# Minibinder variants against a carboxypeptidase regulatory-like domain

The target is a carboxypeptidase regulatory-like domain-containing protein from Planctomycetota, and the binder is a 64-residue minibinder. Structures and binding effects alike were computed by a model that predicts complexes and judges their interfaces; none were measured.

Target sequence: MGHSRRAIAFLCLSGVLLSGCGGDPLGRHAISGTVTLDGAPVENGTISFQPVDQGTTSSGTAFTGGTYSLSQENGLPVGKYLVTINAPKPGTGGTPSPDALPGDPLPPPQELIPPEWNVKSDQTIEVKEGGPFEFNFEIVTKRR

Starting design: SGELELLNFEMLEKNDDGTADFRGRVRVDGEIQYFWFRSDKEELSFDEAEAGMKYYFEEYKARQ

Predicted complex (target, then binder):
């Protein structure tokens, strides 16, 4: 048994290692779910989670096929998080012009995700000790 | 100026000479930006795409 289970704290050092060092595998939960837009899976996108309260770290992932997954080591501790999601509309943004060179910038494709889930997001989730740890996002672009 | 991180990529076009063009969605200096790159393969691993995107991003910076 060992004192070295504590090793963490010193480092926080001793051991392992729980703290603001970013590598805290204890207390973080794997998180997963789906992202749909107007009922269809978002084929390519990025989702991020930024803590609303202090004491935890941000996380996020790129995803394909309308599902995202954060492993435990990239997961979220208990807490409340602001969610932001990005996804390009397929087929927008065009191809490079004939005289463009590889590495040149392209105009951004049309952003499919409305600003309420993106640059102006106020969407939040709360990760709780007993779960759930699946968070599904059903995004609607218009009211009518 | 900063280091480029590839977030995802998608094929834009297959070329007649067997190369293919891709759009990379990237983070540079905390901002999301879009750049294109060309590869001699139509199917790329993420690591191959990131290496290609970074190579051409350095070329782009050199001509700025």
């Amino acid at each position: 048994m060992g004192h070295s289970r504590r090793a963490i704290a010193f480092l926080c050092l001793s051991g392992v290692l729980l703290s603001g060092c970013g590598g805290d595998p204890l207390g973080r939960h794997a998180i997963s779910g789906t992202v749909t837009l107007d009922g269809a899976p978002v084929e390519n996108g990025t989702i991020s989670f930024q803590p609303v309260d202090q004491g935890t770290t941000s996380s996020g992932t790129a995803f394909t096929g309308g599902t995202y997954s954060l492993s435990q080591e990239n997961g979220l501790p208990v807490g409340k998080y602001l969610v932001t999601i990005n996804a390009p509309k397929p087929g927008t943004g065009g191809t490079p012009s004939p005289d463009a060179l590889p590495g040149d910038p392209l105009p951004p494709p049309q952003e499919l995700i409305p600003p309420e889930w993106n640059v102006k997001s106020d969407q939040t989730i709360e990760v709780k000790e007993g779960g759930p740890f699946e968070f599904n996002f059903e995004i609607v672009t218009k009211r009518r | 100026s900063g280091e480029l991180e590839l977030l995802n990529f998608e094929m834009l076009e297959k070329n007649d000479d067997g190369t293919a063009d891709f759009r990379g969605r990237v983070r540079v200096d905390g901002e999301i930006q879009y750049f294109w790159f060309r590869s001699d393969k139509e199917e790329l691993s993420f690591d191959e795409a990131e290496a290609g995107m970074k190579y051409y991003f350095e070329e782009y910076k050199a001509r700025q």

## Starting design

The binder set strands and one helix against two kinds of surface. The first was a proline-rich target loop, A100 to P109. Binder W36, on strand 3, packed on P96, A100, L101, P102, D104 and L106, and also hydrogen-bonded to the backbone of L101. Its neighbor Y34 packed on L106, P108 and P109, while R23 on strand 2 packed on L106 and P109 and hydrogen-bonded to the backbone of T92. From the helix, R63 formed a salt bridge with D104, and Y56 and Y60 packed against the same loop.

The second surface was more polar and included target strand residues T46 and N86. There, binder R25 hydrogen-bonded to T46 and packed on N86. Each variant below was compared with the current lead, which at first was this design.

## F35R

The first variant carried one mutation, F35R, on strand 3. It ranked level with the current lead, which stayed in place. F35 had packed on target P105. R35 kept that contact, added packing on G103 and D104, and hydrogen-bonded to the backbone of G103. Arginine's positive charge probably suited a place beside acidic D104, offsetting the lost aromatic ring. Elsewhere, R23 lost its packing on P109.

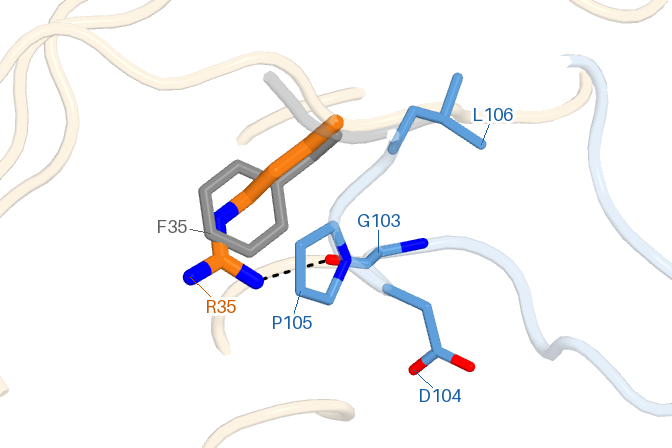
Close-up of F35R near target residues G103, D104, P105 and L106, with the old side chain in gray, the new one in orange and the target in blue. These views use one predicted model apiece and draw its polar contacts as dashes; the description keeps to bonds found in a majority of the models.

## R23K and R63A

This variant paired R23K on strand 2 with R63A on the helix. It ranked lower, so the lead was unchanged. K23 still packed on target L106 but lost P109 and the hydrogen bond to the T92 backbone. A63 had no steady contact, giving up the salt bridge with D104 and the hydrogen bonds to the backbone of L101 and P102. Alanine has no charge to offer D104, a likely part of the loss, but the binder also shifted and the two effects cannot be separated.

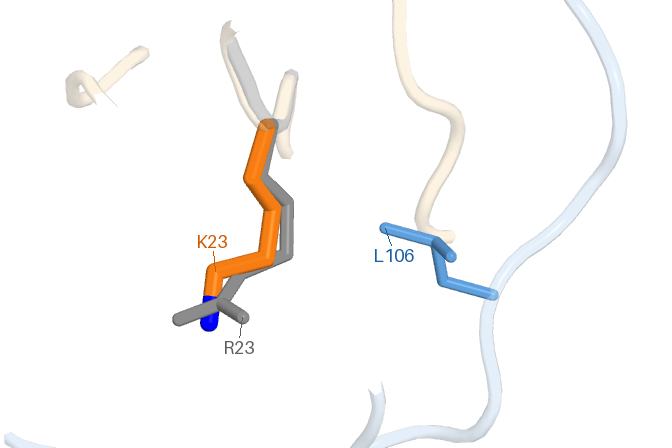
Close-up of R23K near target residue L106.

## A51E

A51E changed a helix residue that had no steady contact with the target. The variant was predicted to bind about as well as the current lead and was not carried forward. E51 made no steady contact either, which fits the unchanged result. Small changes appeared elsewhere: binder E5 hydrogen-bonded to target Q50, R25 did so to N118, and R23 lost P109.

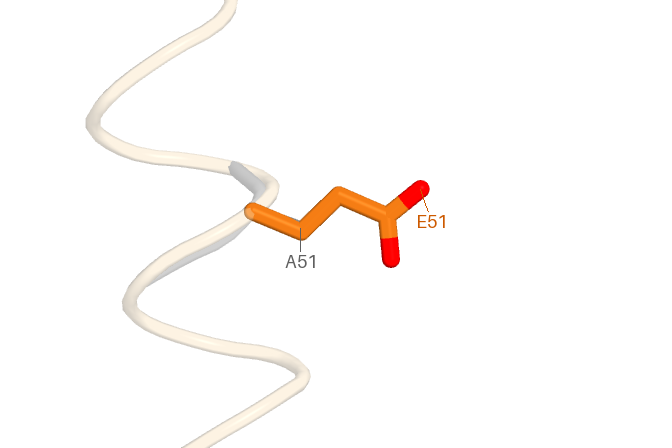
Close-up of A51E, with no target residue close enough to be drawn.

## W36M and R63W

Here W36M on strand 3 was combined with R63W on the helix. The predicted loss was large, and the lead stayed as it was. The model could not place this variant reliably on the target, so no new contacts can be described. What was at stake was the broad packing of W36 along the loop and the salt bridge from R63 to D104. Methionine lacks tryptophan's large aromatic surface, and tryptophan lacks arginine's charge; either change may have contributed.

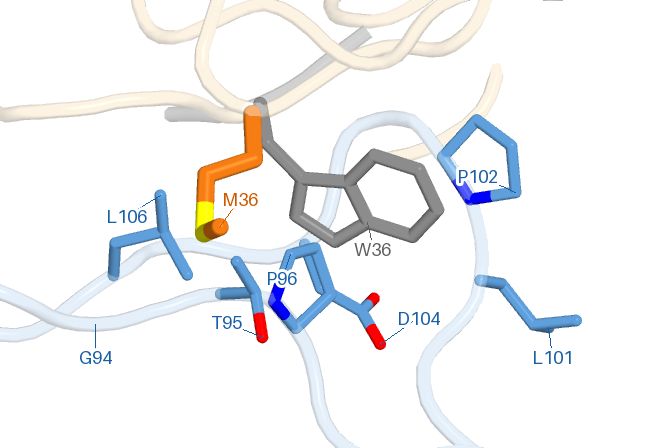
Close-up of W36M near target residues G94, T95, P96, L101, P102, D104 and L106.

## F35L

F35L replaced the strand 3 phenylalanine with a smaller, non-aromatic side chain. No real change in predicted binding followed, and the lead was kept. L35 still packed on target P105, so a greasy contact there apparently did not need a ring. Around it, L7 gained packing on Q50 and F46 on S59, while R23 lost P109.

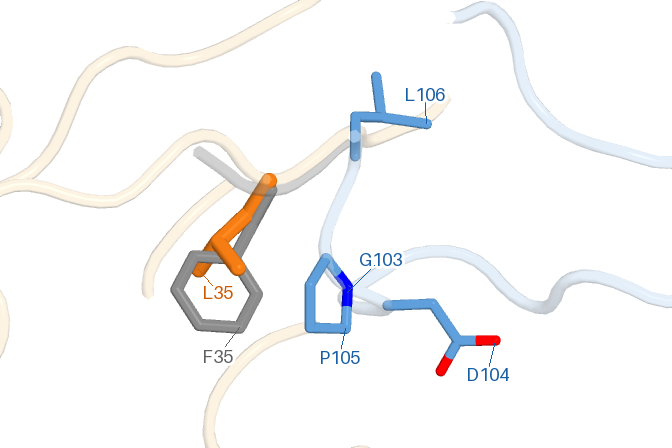
Close-up of F35L near target residues G103, D104, P105 and L106.

## E10L and R25M

This variant carried E10L on strand 1 and R25M on strand 2. It was a better predicted binder and became the current lead. E10 had made no steady contact, whereas L10 packed on target P88. M25 kept the packing on N86 but gave up R25's hydrogen bond to T46. Nearby, L7 gained a backbone hydrogen bond to S48, I32 packed on V119 and F46 on S48. Swapping two charged side chains for greasy ones may have favored closer packing, but the mutations were never tested apart.

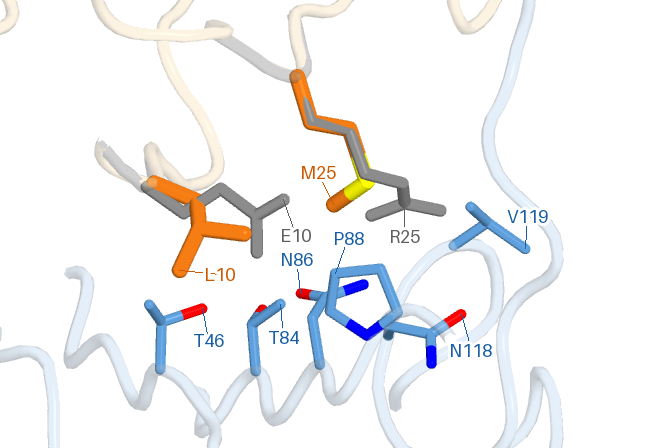
Close-up of E10L and R25M near target residues T46, T84, N86, P88, N118 and V119.

## R23S

With the E10L and R25M lead as background, R23S shortened the strand 2 arginine. The variant was expected to be a weaker binder, and the lead was retained. R23 had packed on target L106 and P109; S23 made only slight contact with L106. Serine is probably too small to cover this part of the loop. A new contact between L12 and P96 did not make up for it.

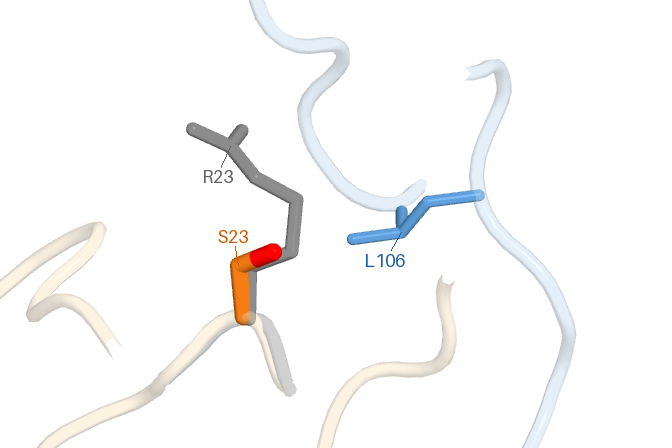
Close-up of R23S near target residue L106.

## I32L

I32L, on strand 3, swapped one greasy side chain for another of the same size. It ranked below the current lead and was dropped. Both I32 and L32 packed on target V119, so the listed contacts do not explain the loss. A difference in side-chain shape is one possibility.

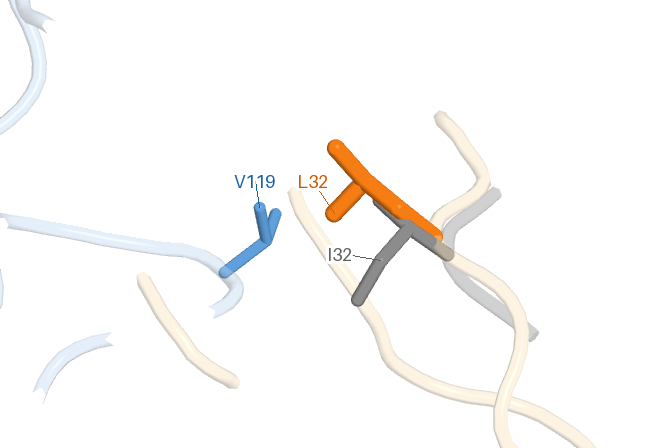
Close-up of I32L near target residue V119.

## Y34E and F46M

Y34E on strand 3 was tested together with F46M on the helix. A large predicted loss resulted, leaving the lead in place. E34 kept the backbone pairing with target L106 but packed only on P109, losing L106 and P108. M46 lost steady contact with S48, S58 and S59. Both mutations removed an aromatic ring, which may have mattered, though their shares are unknown. L7's backbone hydrogen bond to S48 and I32's contact with V119 were lost too.

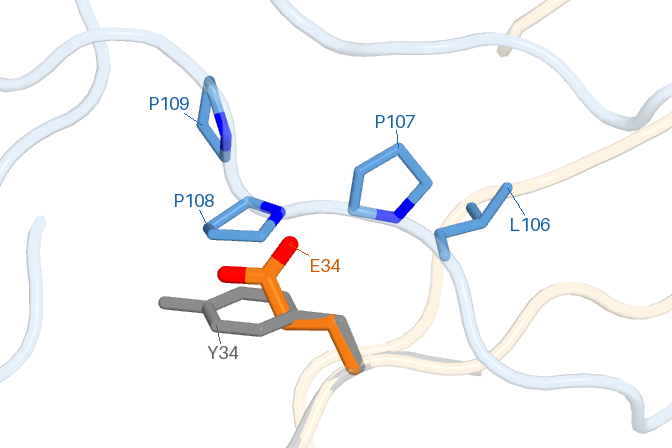
Close-up of Y34E near target residues L106, P107, P108 and P109.

## W36V

W36V tested the central strand 3 tryptophan on its own. The variant was a poorer predicted binder, and the lead did not change. V36 kept its backbone hydrogen bonds with target G103 and D104 and still packed on P96, P102 and L106. It lost packing on A100, L101 and D104, along with the side-chain hydrogen bond to the L101 backbone. Valine is probably too small to span the surface that tryptophan covered.

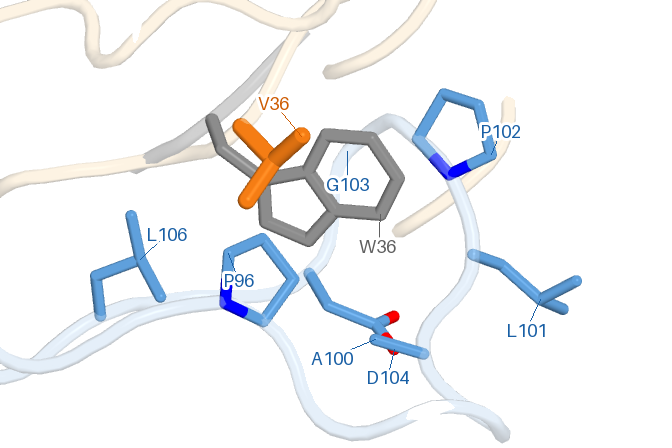
Close-up of W36V near target residues P96, A100, L101, P102, G103, D104 and L106.

## Y34R

Y34R placed a long, charged side chain on strand 3. It brought a predicted loss, and the lead stood. R34 retained the backbone pairing with target L106 and the packing on P108 and P109, but no longer packed on L106. Arginine's charge is likely a poorer match than an aromatic ring for this greasy stretch. New hydrogen bonds from R23 to the G94 backbone and from R63 to the L101 backbone did not rescue the ranking.

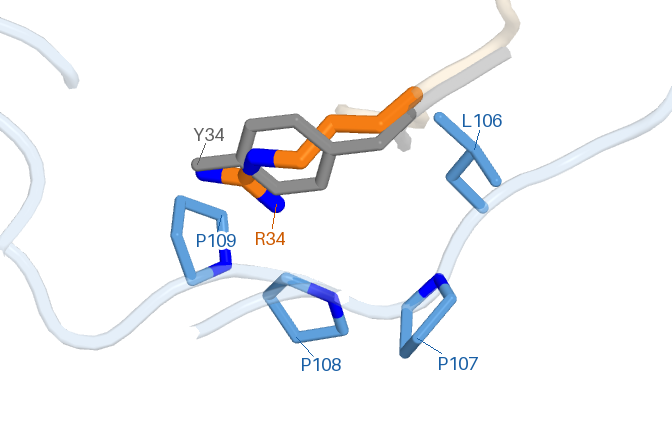
Close-up of Y34R near target residues L106, P107, P108 and P109.

## N8Q and L10M

Two strand 1 mutations, N8Q and L10M, were made together. The variant ranked lower than the lead and was set aside. N8 had hydrogen-bonded to target T46 and N86; Q8 only packed on T46. M10 lost the contact with P88. Contacts from L7 to S48, I32 to V119 and F46 to S48 also disappeared. Glutamine is longer than asparagine and may have fitted less well, but the data do not separate it from L10M.

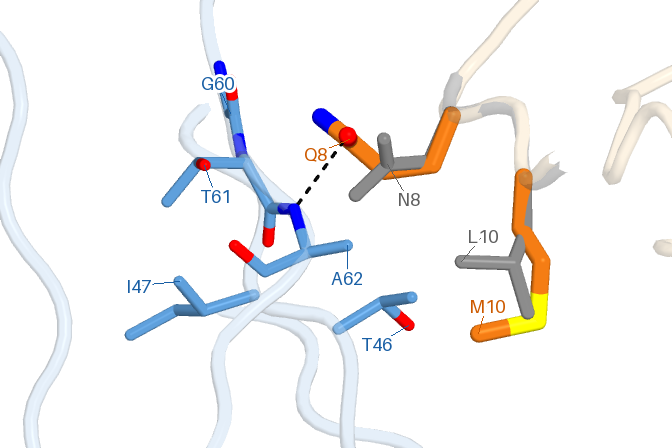
Close-up of N8Q and L10M near target residues T46, I47, G60, T61 and A62.

## L12Y and R63I

L12Y on strand 1 was joined by R63I on the helix. The pair was expected to bind more weakly, and the lead was kept. Y12 gained packing on target T95 and P96, where L12 had made only slight contacts. I63 lost the salt bridge with D104 and the hydrogen bond to the P102 backbone, and its contact with L101 became slight. The missing charge opposite D104 is a plausible cause, but L12Y may also have contributed.

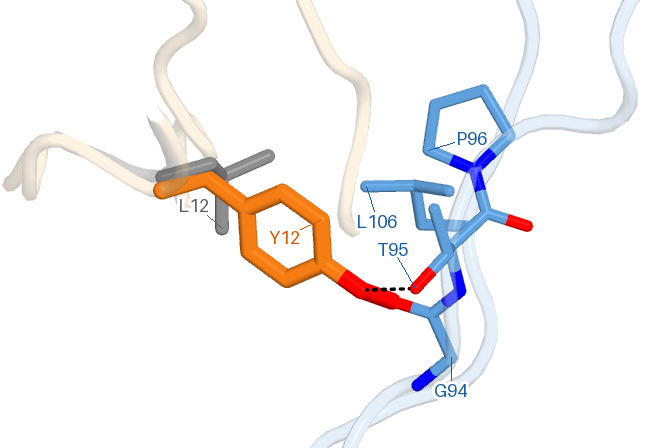
Close-up of L12Y near target residues G94, T95, P96 and L106.

## R23K

R23K was now tried alone on the current lead. It ranked far lower, and the lead was unchanged. K23 packed on target L106 but not P109, and F46 lost S48, while L12 gained P96. Lysine preserved the positive charge, so charge alone was evidently not enough at this position. The contact changes look small for so large a loss and may not fully explain it.

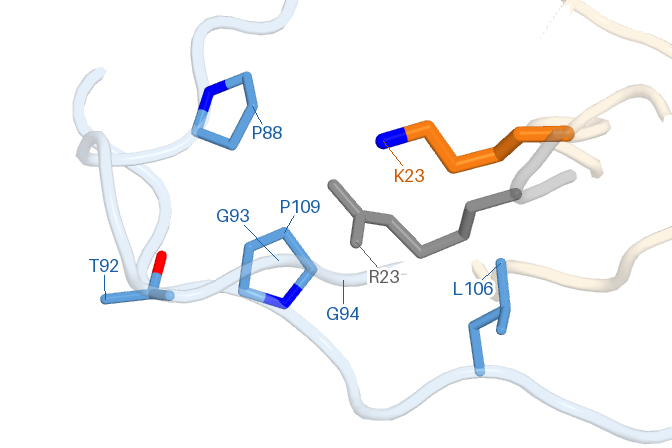
Close-up of R23K near target residues P88, T92, G93, G94, L106 and P109.

## F9W

F9W enlarged an aromatic side chain on strand 1. The variant ranked higher and became the current lead. F9 had only grazed target T46; W9 packed on T46, G60 and T61 and made a backbone hydrogen bond to T46. Tryptophan's larger surface probably accounts for the wider packing. L12 also gained P96, though N8 lost its hydrogen bond to T46.

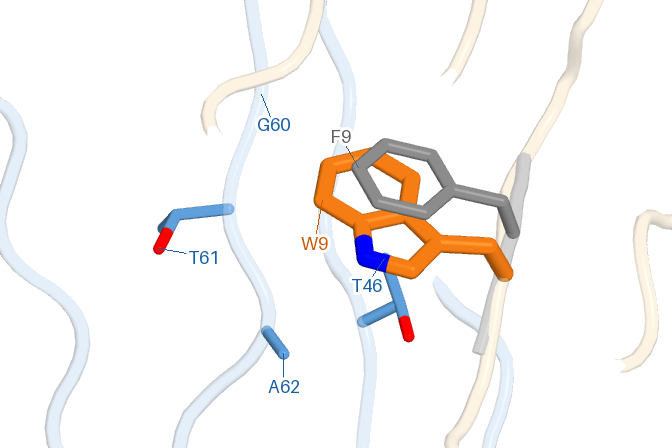
Close-up of F9W near target residues T46, G60, T61 and A62.

## F35L and F46N

On the new lead, F35L on strand 3 was combined with F46N on the helix. The variant was a far poorer predicted binder and was not adopted. L35 kept target P105 but lost G103 and D104. N46 packed only on S59, where F46 had also covered S58 and G60. L12 lost P96 as well. Asparagine is smaller and more polar than phenylalanine, which may explain the reduced packing, but this pair alone could not assign the loss.

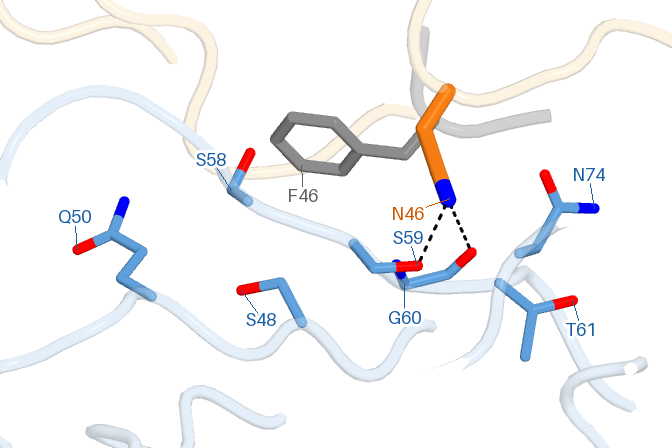
Close-up of F46N near target residues S48, Q50, S58, S59, G60, T61 and N74.

## F46N

F46N was then made by itself. A large predicted loss followed, so the lead remained. N46 made only slight contact with target G60, having lost S58 and S59. This showed that F46N was enough to cause a large drop without F35L, probably because asparagine offers too little greasy surface. M25 gained packing on N86, while N8 lost it.

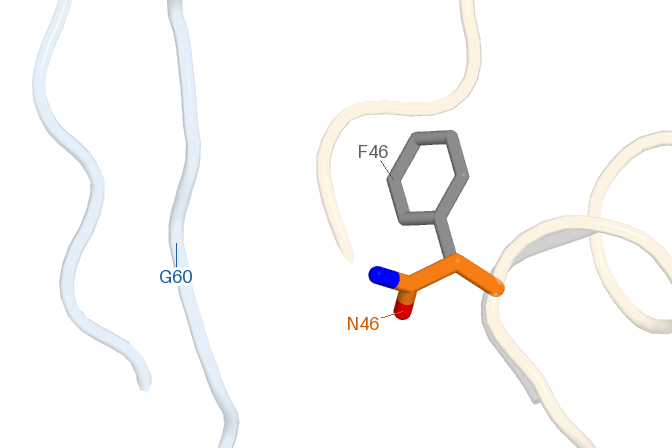
Close-up of F46N near target residue G60.

## W9I

W9I replaced the strand 1 tryptophan with a smaller, non-aromatic residue. Its predicted binding was much weaker, and W9 was kept. I9 held the backbone hydrogen bond to target T46 but lost the packing on T46, G60 and T61. That points to the broad side chain, rather than the backbone contact, as the useful feature. N8 regained its hydrogen bond to T46, without restoring the ranking.

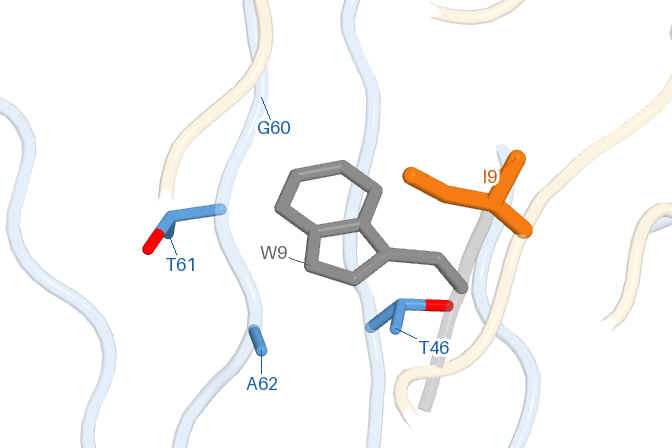
Close-up of W9I near target residues T46, G60, T61 and A62.

## I32A

I32A cut the strand 3 isoleucine down to a small side chain. The variant was a better predicted binder and replaced the lead. A32 still packed on target V119, and L7 now did so too. N8 hydrogen-bonded to T46 and M25 packed on N118, while L10 lost P88. The smaller alanine may have left room for its neighbors.

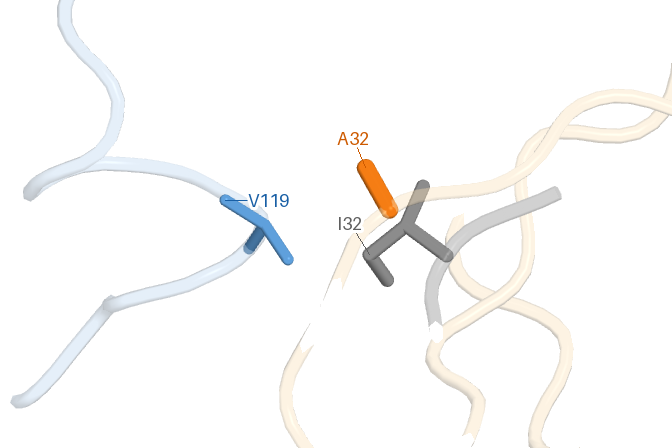
Close-up of I32A near target residue V119.

## Final design

The best design carried E10L, R25M, F9W and I32A, and ranked far above the starting design. Its interface was predicted with confidence.

Final design: SGELELLNWLMLEKNDDGTADFRGMVRVDGEAQYFWFRSDKEELSFDEAEAGMKYYFEEYKARQ

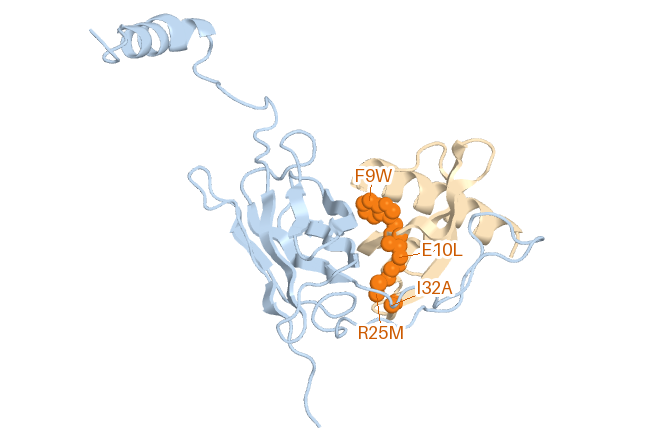
The whole final complex, with the target in pale blue, the binder in pale orange and the side chains that differ from the start as orange spheres.

## What this target wants from a binder

The predictions favor broad aromatic side chains along the proline-rich loop. W36 was the widest contact, and valine was a poor substitute. Y34 was preferred to arginine, and glutamate also did badly, though only alongside F46M. R23 seemed to need arginine itself, since neither serine nor lysine served. Position 35 was forgiving: phenylalanine, leucine and arginine ranked alike in the starting design.

Opposite D104, a positive charge at position 63 looks sensible. Every variant without it ranked lower, but each also carried another mutation, so its own value is unproven.

On the more polar surface, the predictions favor tryptophan at position 9 and phenylalanine at 46, with isoleucine and asparagine respectively to be avoided. Near V119, small alanine at position 32 beat isoleucine, which beat leucine. L10 and M25 helped as a pair, with their separate shares unknown. N8 is worth keeping for its contacts with T46 and N86, although N8Q was tested only with L10M. Position 51, away from the target, accepted glutamate without a predicted gain or loss.